# Sequence changes in a minibinder against UPF0122 protein Apau_0771

The target was UPF0122 protein Apau_0771 from Synergistaceae.

Target sequence: MEPEKRLEERLRMGRLYDRYGALLTPKQREACDLVLLQDWSLAEAASALGVTRQGIHDLIQRSREHLEEAEAALGFLKERQKLHRALADLVGRHREELPEPFVRELFVLIEPEEGDSADV

Starting binder sequence: SEEELERQTEEIVRLLEEAIRSRDPEEIARRAEEIYEEGAGKPPVYRAAYELIERANSTRDRELAEAYERAARALVALPD

Structure prediction before any mutation:
Amino acid sequence: MEPEKRLEERLRMGRLYDRYGALLTPKQREACDLVLLQDWSLAEAASALGVTRQGIHDLIQRSREHLEEAEAALGFLKERQKLHRALADLVGRHREELPEPFVRELFVLIEPEEGDSADV
Amino acid sequence: SEEELERQTEEIVRLLEEAIRSRDPEEIARRAEEIYEEGAGKPPVYRAAYELIERANSTRDRELAEAYERAARALVALPD
């Protein structure tokens, strides 16, 4: 798997967890906190939670399935990306009418989804 | 359609309300299982579960909040 694609998948999983994590069981949330947010290895998370490495893998896989089904049903991340794309297109159509500082401020306000450096 | 999903979502939440108000874990689980077995689709089930979590977050009654959370997880078949 290409490094860029692997990073994108990790960031997506983290964003889904931030929004839908309440739908997960406590054990699934503990596993996601360690592995997705704190970047622990499966072996480290398994040791901390008192389960096997395969058990952590299964918890994370099951969590991913539920988080993706929630996004398929609710579409909050997709809706945010669509809004960002529509705003970028609108700004582009009116570029000569808009001051550069205004454009920068607008995208700072609506671009936290992709992390610190996603807003350009 | 979006209107149909909203109707199905509201119906699922409505079907669970009495069990949730009872705070009885076994009644909540039974009712959620019935909804699932009657062929409720995943989209309205997940939408309903999310709404139940939002209701859990907006009440200060801890037992009621736990009942909402239990119902949400039972709908998506997540063991606790």

All structures and binding outcomes here came from computation, and none was measured.

## R47K+I53M+A77Y

With R47K+I53M+A77Y, the binder's predicted hold on the target loosened. In the starting binder, R47 on helix 3 hydrogen-bonded to the backbone of target A73 and rested against target A73 and L74. Binder I53 only grazed target A22 and L23, as binder A77 did target R62. The new design had no reliable placement, leaving the responsible change unclear.

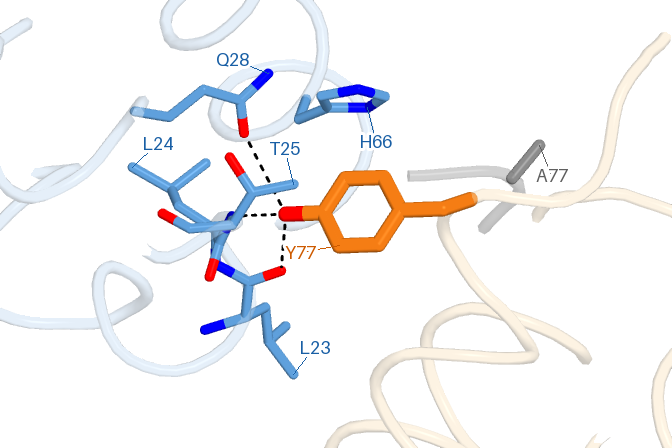
Binder change A77Y near target L23, L24, T25, Q28 and H66, with the old side chain gray, the new one orange and target residues blue. Throughout, dashed lines are the polar contacts of just the one model drawn; some don't hold up in repeat predictions, and the text doesn't count them.

## V76I

V76I was a predicted gain for binding. On binder helix 4, valine had scarcely reached target L23 and H66, whereas isoleucine packed against both. Its extra carbon probably filled a small gap between the leucine and the histidine ring. This design became the parent sequence.

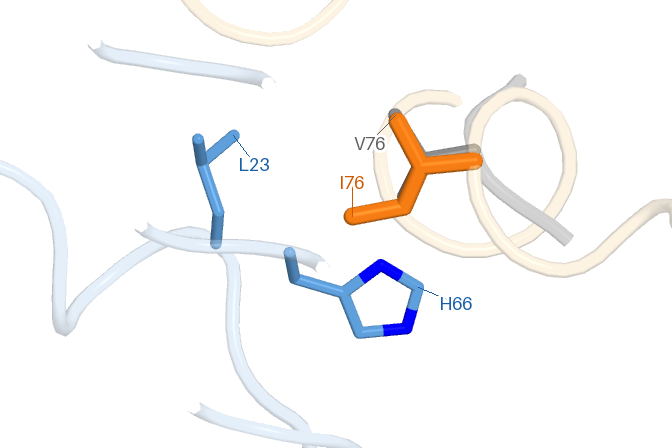
Binder change V76I beside target L23 and H66.

## A49L+R73N+I76S

A49L+R73N+I76S came out weaker than the parent sequence in predicted binding. Binder R73 had hydrogen-bonded to the backbone of target A22 and L24, but the shorter asparagine only brushed target P26 and R29. Serine at binder position 76 gave up isoleucine's packing on target L23 and H66. Binder L49 did gain packing on target L23, though the losses may have outweighed it. None of these changes was kept.

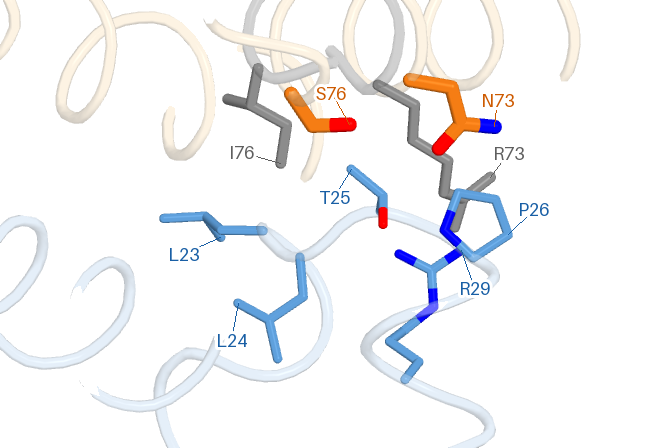
R73N+I76S near target L23, L24, T25, P26 and R29, with the old binder overlaid on the new pose.

## R47K+A49R+Y50E

R47K+A49R+Y50E made the binder far less potent at binding than the parent sequence, according to the prediction. Binder Y50 had lain against target Y20, L74 and F76, a hydrophobic patch that suits an aromatic ring. Glutamate would bring charge to that patch, as would arginine at binder position 49 near target L23. Those mismatches or the loss of binder R47 could have mattered, but no dependable pose emerged to distinguish them.

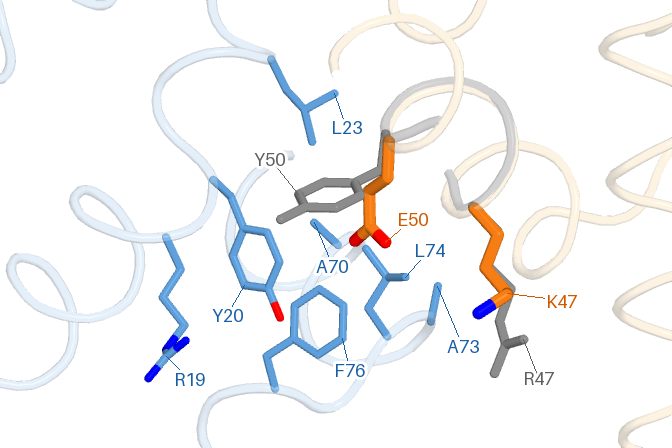
Y50E+R47K overlaid on the earlier pose, near target Y20, L23, A73, L74 and F76.

## Y46F+A49T

With Y46F+A49T, the modelled grip on the target slackened greatly, and the binder's position became uncertain. Binder Y46 had hydrogen-bonded to target H66 while packing against target H66, E69 and A70. Phenylalanine keeps the ring but lacks the hydroxyl, so losing that bond was a plausible cause. However, threonine also put a branched, polar side chain at binder position 49 near target L23, and neither change was tested alone.

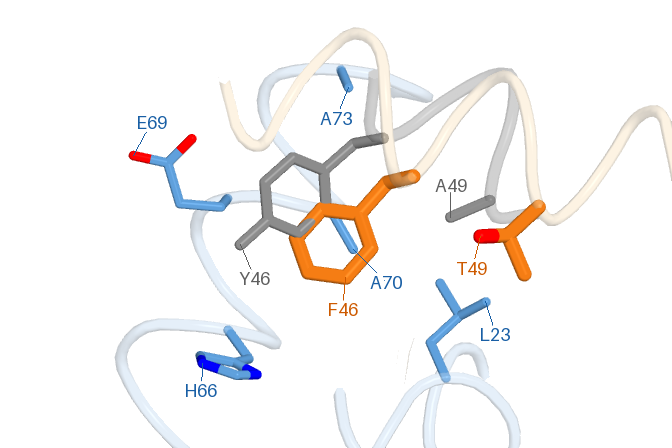
Y46F+A49T with target L23, H66, E69, A70 and A73.

## R47P+I53V+A77E

R47P+I53V+A77E was a large predicted loss for binding, with no trustworthy pose. Proline could not reproduce binder R47's bond to the target A73 backbone, and it tends to disrupt helices. Valine shortened binder I53, which in the parent sequence packed against target A22. Glutamate at binder position 77 might have complemented nearby target R62, but any such benefit was not evident.

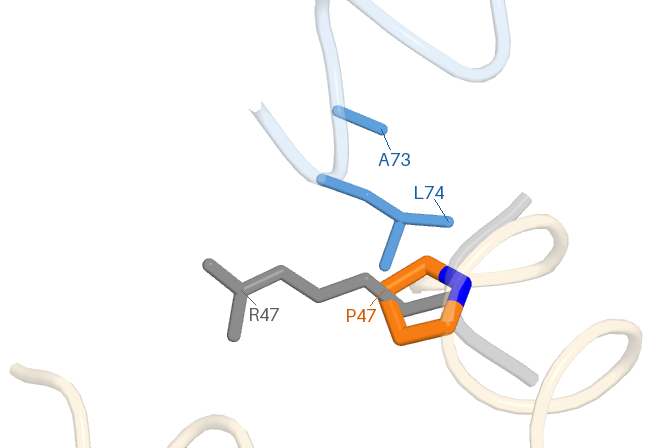
Binder change R47P beside target A73 and L74.

## L15Q+P43G+I53K

Against the parent sequence, L15Q+P43G+I53K was predicted to be much weaker, and the binder could not be placed with confidence. Lysine put a charge where binder I53 had made nonpolar contact with target A22. Binder P43 had only skimmed target A73, and binder L15 on helix 1 had no consistent target contact, so those changes may have acted through the binder's own fold.

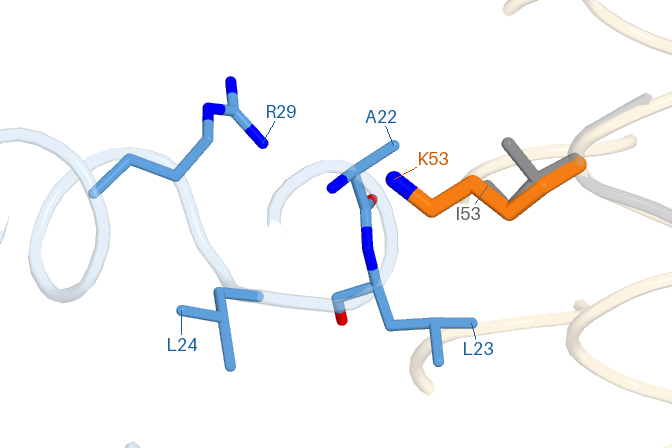
I53K overlaid on the earlier pose, near target A22, L23, L24 and R29.

## I53S

I53S alone left the binder far less potent at binding in the model, again without a credible pose. Serine is too small and polar to replace isoleucine's packing against target A22. This isolated change suggested that binder I53 mattered more than its modest contact implied, perhaps also by supporting the binder's helices. The earlier designs with methionine, valine or lysine here had also lost ground, though alongside other changes.

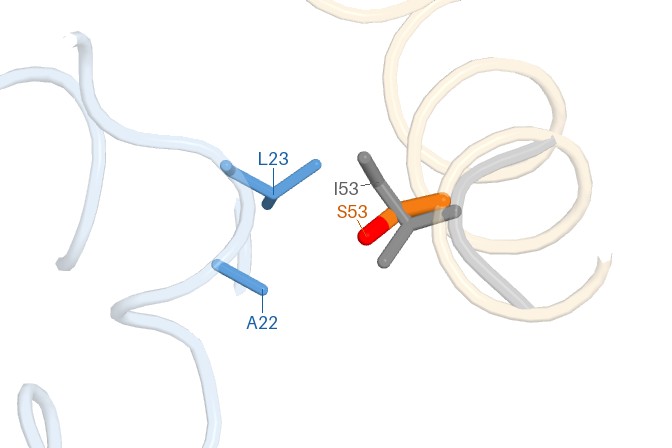
I53S overlaid on the earlier pose, beside target A22 and L23.

## A77G

With A77G, the computed hold on the target loosened sharply. Binder A77 had made only glancing contact with target R62, and glycine made no lasting contact. Elsewhere, binder K42, Y46 and R47 lost packing on target E69, H66 and A73, respectively, while binder Y46 settled against target A73 and binder L78 against target H66. The small local loss hardly explained the result. Glycine's flexibility may have unsettled helix 4.

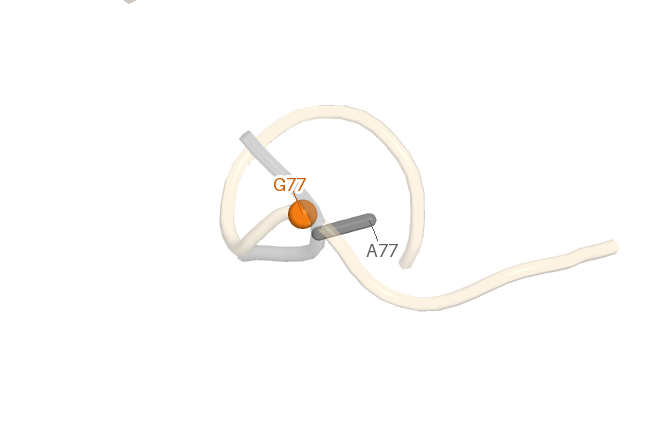
A77G with the old binder overlaid on the new pose and no target residue close enough to draw.

## R47L

R47L was a major loss for predicted binding. Leucine still packed against target L74, but its side chain could not hydrogen-bond to the target A73 backbone. The pose shifted, and binder Y46 left target H66 for target A73 and L74. Arginine's long reach and polar tip therefore seemed to hold helix 3 in register, which hydrophobic contact alone did not do.

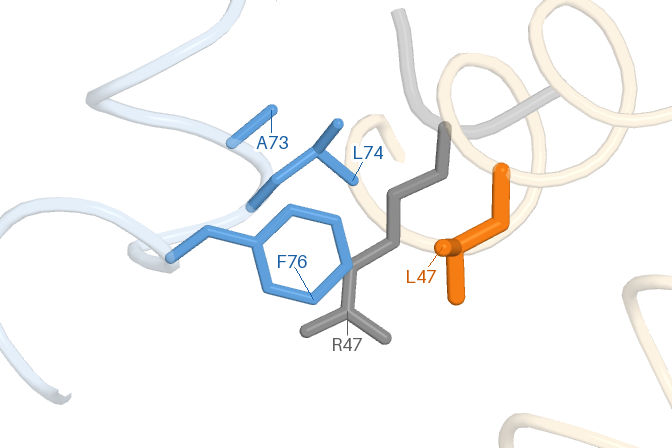
Binder change R47L near target A73, L74 and F76.

## A77S+L78A

A77S+L78A was stronger than the parent sequence in the prediction. Binder position 77 traded a faint contact with target R62 for a faint one with target H66, while neither leucine nor alanine at binder position 78 touched the target consistently. These contacts did not explain the gain, and neither change could be credited alone. Both joined V76I in the new parent sequence.

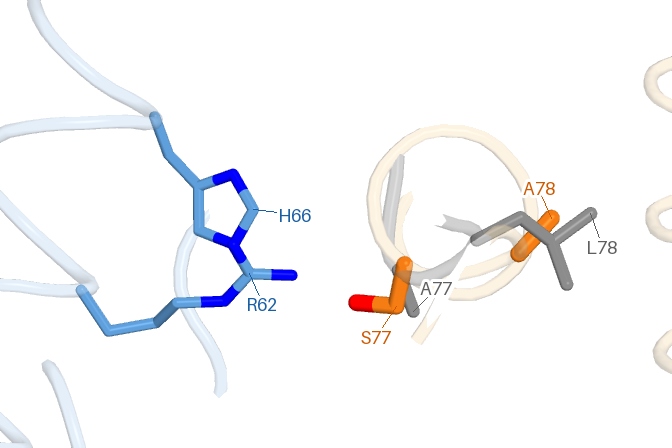
A77S+L78A near target R62 and H66.

## K42R+Y46R+D80N

K42R+Y46R+D80N was expected to make the binder far less potent at binding, and it yielded no reliable pose. Arginine at binder position 42 retained the charge behind the salt bridge to target E69. At binder position 46, however, it removed the ring that had lain against target H66, E69 and A70, making this the likeliest culprit. D80N also neutralized the binder's last side chain, which had lightly touched target R62.

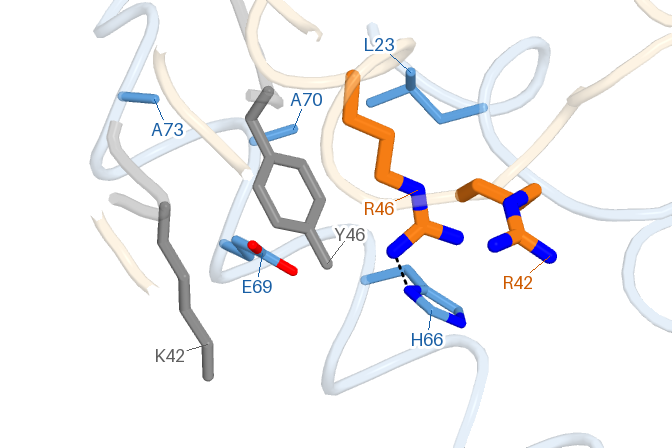
Y46R+K42R with target L23, H66, E69, A70 and A73.

## K42M+P43V+R47Q

With K42M+P43V+R47Q, the predicted hold became much looser. Uncharged methionine at binder position 42 lost the salt bridge to target E69. Binder Q47 kept contact with target L74 but, like leucine before it, lost the bond to the target A73 backbone. Binder Y46 and Y50 also stopped packing on target H66 and Y20, respectively. Binder V43's new packing on target A73 apparently could not compensate.

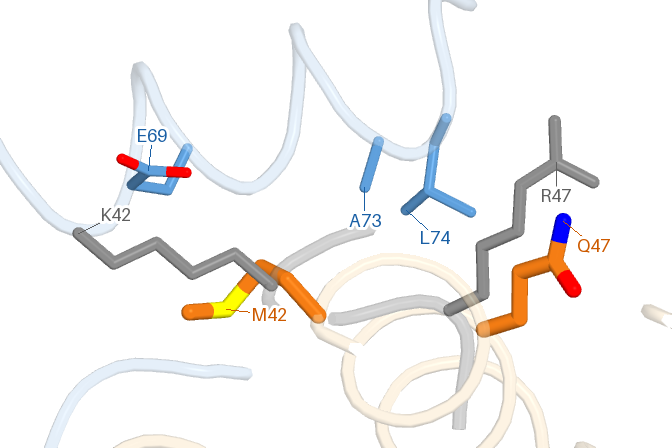
R47Q+K42M beside target E69, A73 and L74.

## R73H+I76V+P79M

R73H+I76V+P79M was a gain for modelled binding. Binder H73 preserved arginine's hydrogen bonds to the backbone of target A22 and L24 and added packing on target L23. Being mostly neutral, histidine probably also relieved repulsion from target R29.

Binder position 76 returned to valine, keeping its packing on target H66 but not L23, while binder position 79 still made no regular target contact. Elsewhere, binder Y46 gained a hydrogen bond to target E69, and binder D80 packed against target R62. Histidine offered the clearest explanation, but its effect was not isolated. All three changes entered the parent sequence.

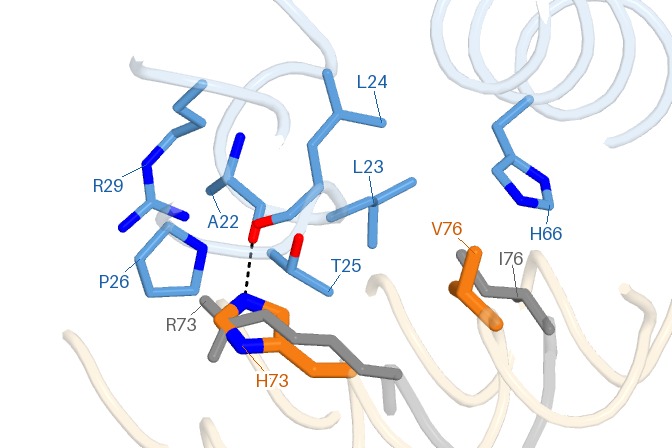
R73H+I76V with target A22, L23, L24, T25, P26, R29 and H66.

## Y46K+R47E+I53V

Compared with the parent sequence, Y46K+R47E+I53V was far weaker in predicted binding. Binder K46 formed a salt bridge with target E69, but binder K42 lost its own, and the tyrosine's packing and bond to target H66 disappeared. Binder E47 made no sustained target contact. In the shifted pose, binder V53 met target Y20 and L23 instead of A22, and binder Y50 slid off target Y20 and F76. The new contacts seemed a poor substitute for the old anchors.

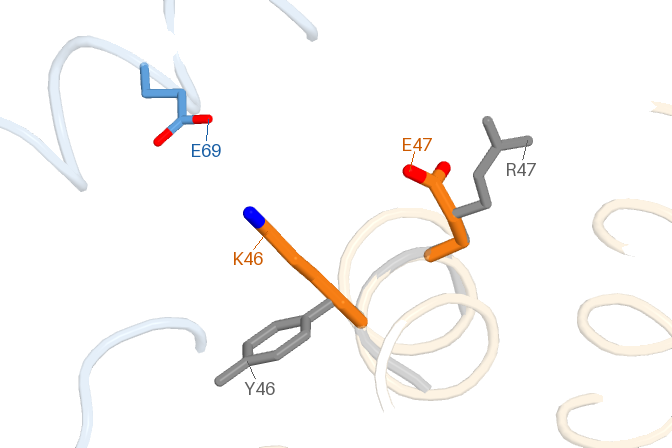
Y46K+R47E near target E69, with the old binder overlaid on the new pose.

## K42R

K42R left the binder about as potent at binding as the parent sequence, by prediction. Arginine formed the same salt bridge to target E69 as lysine, suggesting that either long, positive side chain suited this site. The parent sequence kept its lysine.

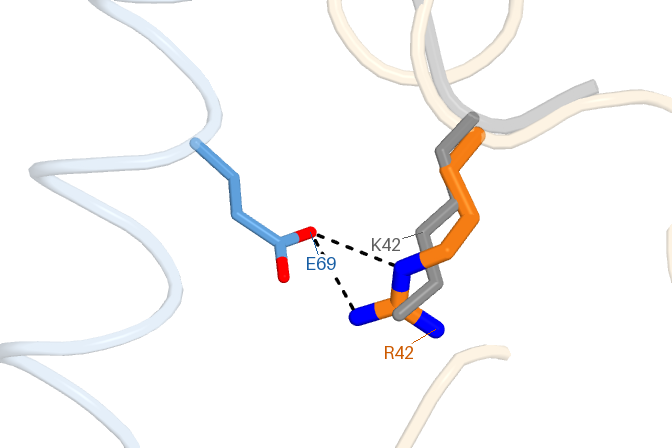
Binder change K42R beside target E69.

## What the target wants from a binder

The best design overall came from R73H+I76V+P79M and differed from the starting binder by R73H+A77S+L78A+P79M. It had a confidently modelled interface and was predicted to bind far better than the start.

Final binder sequence: SEEELERQTEEIVRLLEEAIRSRDPEEIARRAEEIYEEGAGKPPVYRAAYELIERANSTRDRELAEAYERAAHALVSAMD

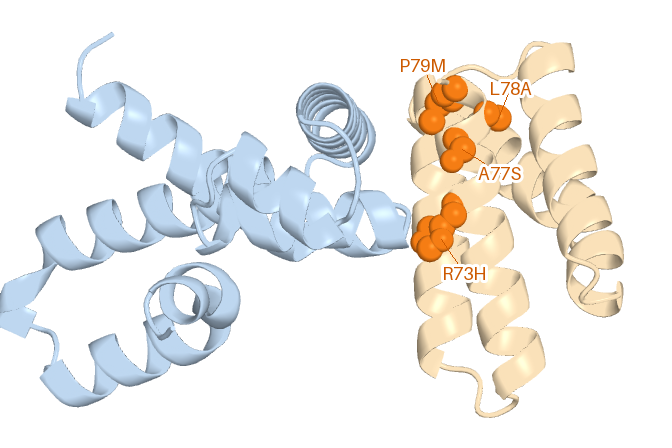
The final complex, with the target pale blue, the binder pale orange and side chains that differ from the start as orange spheres.

On binder helix 3, the predictions favored lysine or arginine at 42 for target E69, and tyrosine at 46 to pack against and hydrogen-bond with target H66 and E69. They favored arginine at 47 for the target A73 backbone, an aromatic ring at 50 for target Y20, L74 and F76, and isoleucine at 53 against target A22. Support was most direct for binder R47 and I53, where single changes were very costly.

On binder helix 4, the favored design used histidine at 73 to bond with the backbone of target A22 and L24 without placing a like charge near target R29. Binder position 76 suited a branched hydrophobic residue against target H66: isoleucine helped alongside binder R73, and valine sufficed alongside binder H73. Position 77 accepted alanine or serine, and binder D80 ended with a salt bridge to target R62 and a hydrogen bond to target H66.

The predictions argued against glycine at binder position 77, a small polar residue at 53 and replacing R47. Less directly, they disfavored giving up either of the binder's interface tyrosines, Y46 and Y50, for a charged side chain.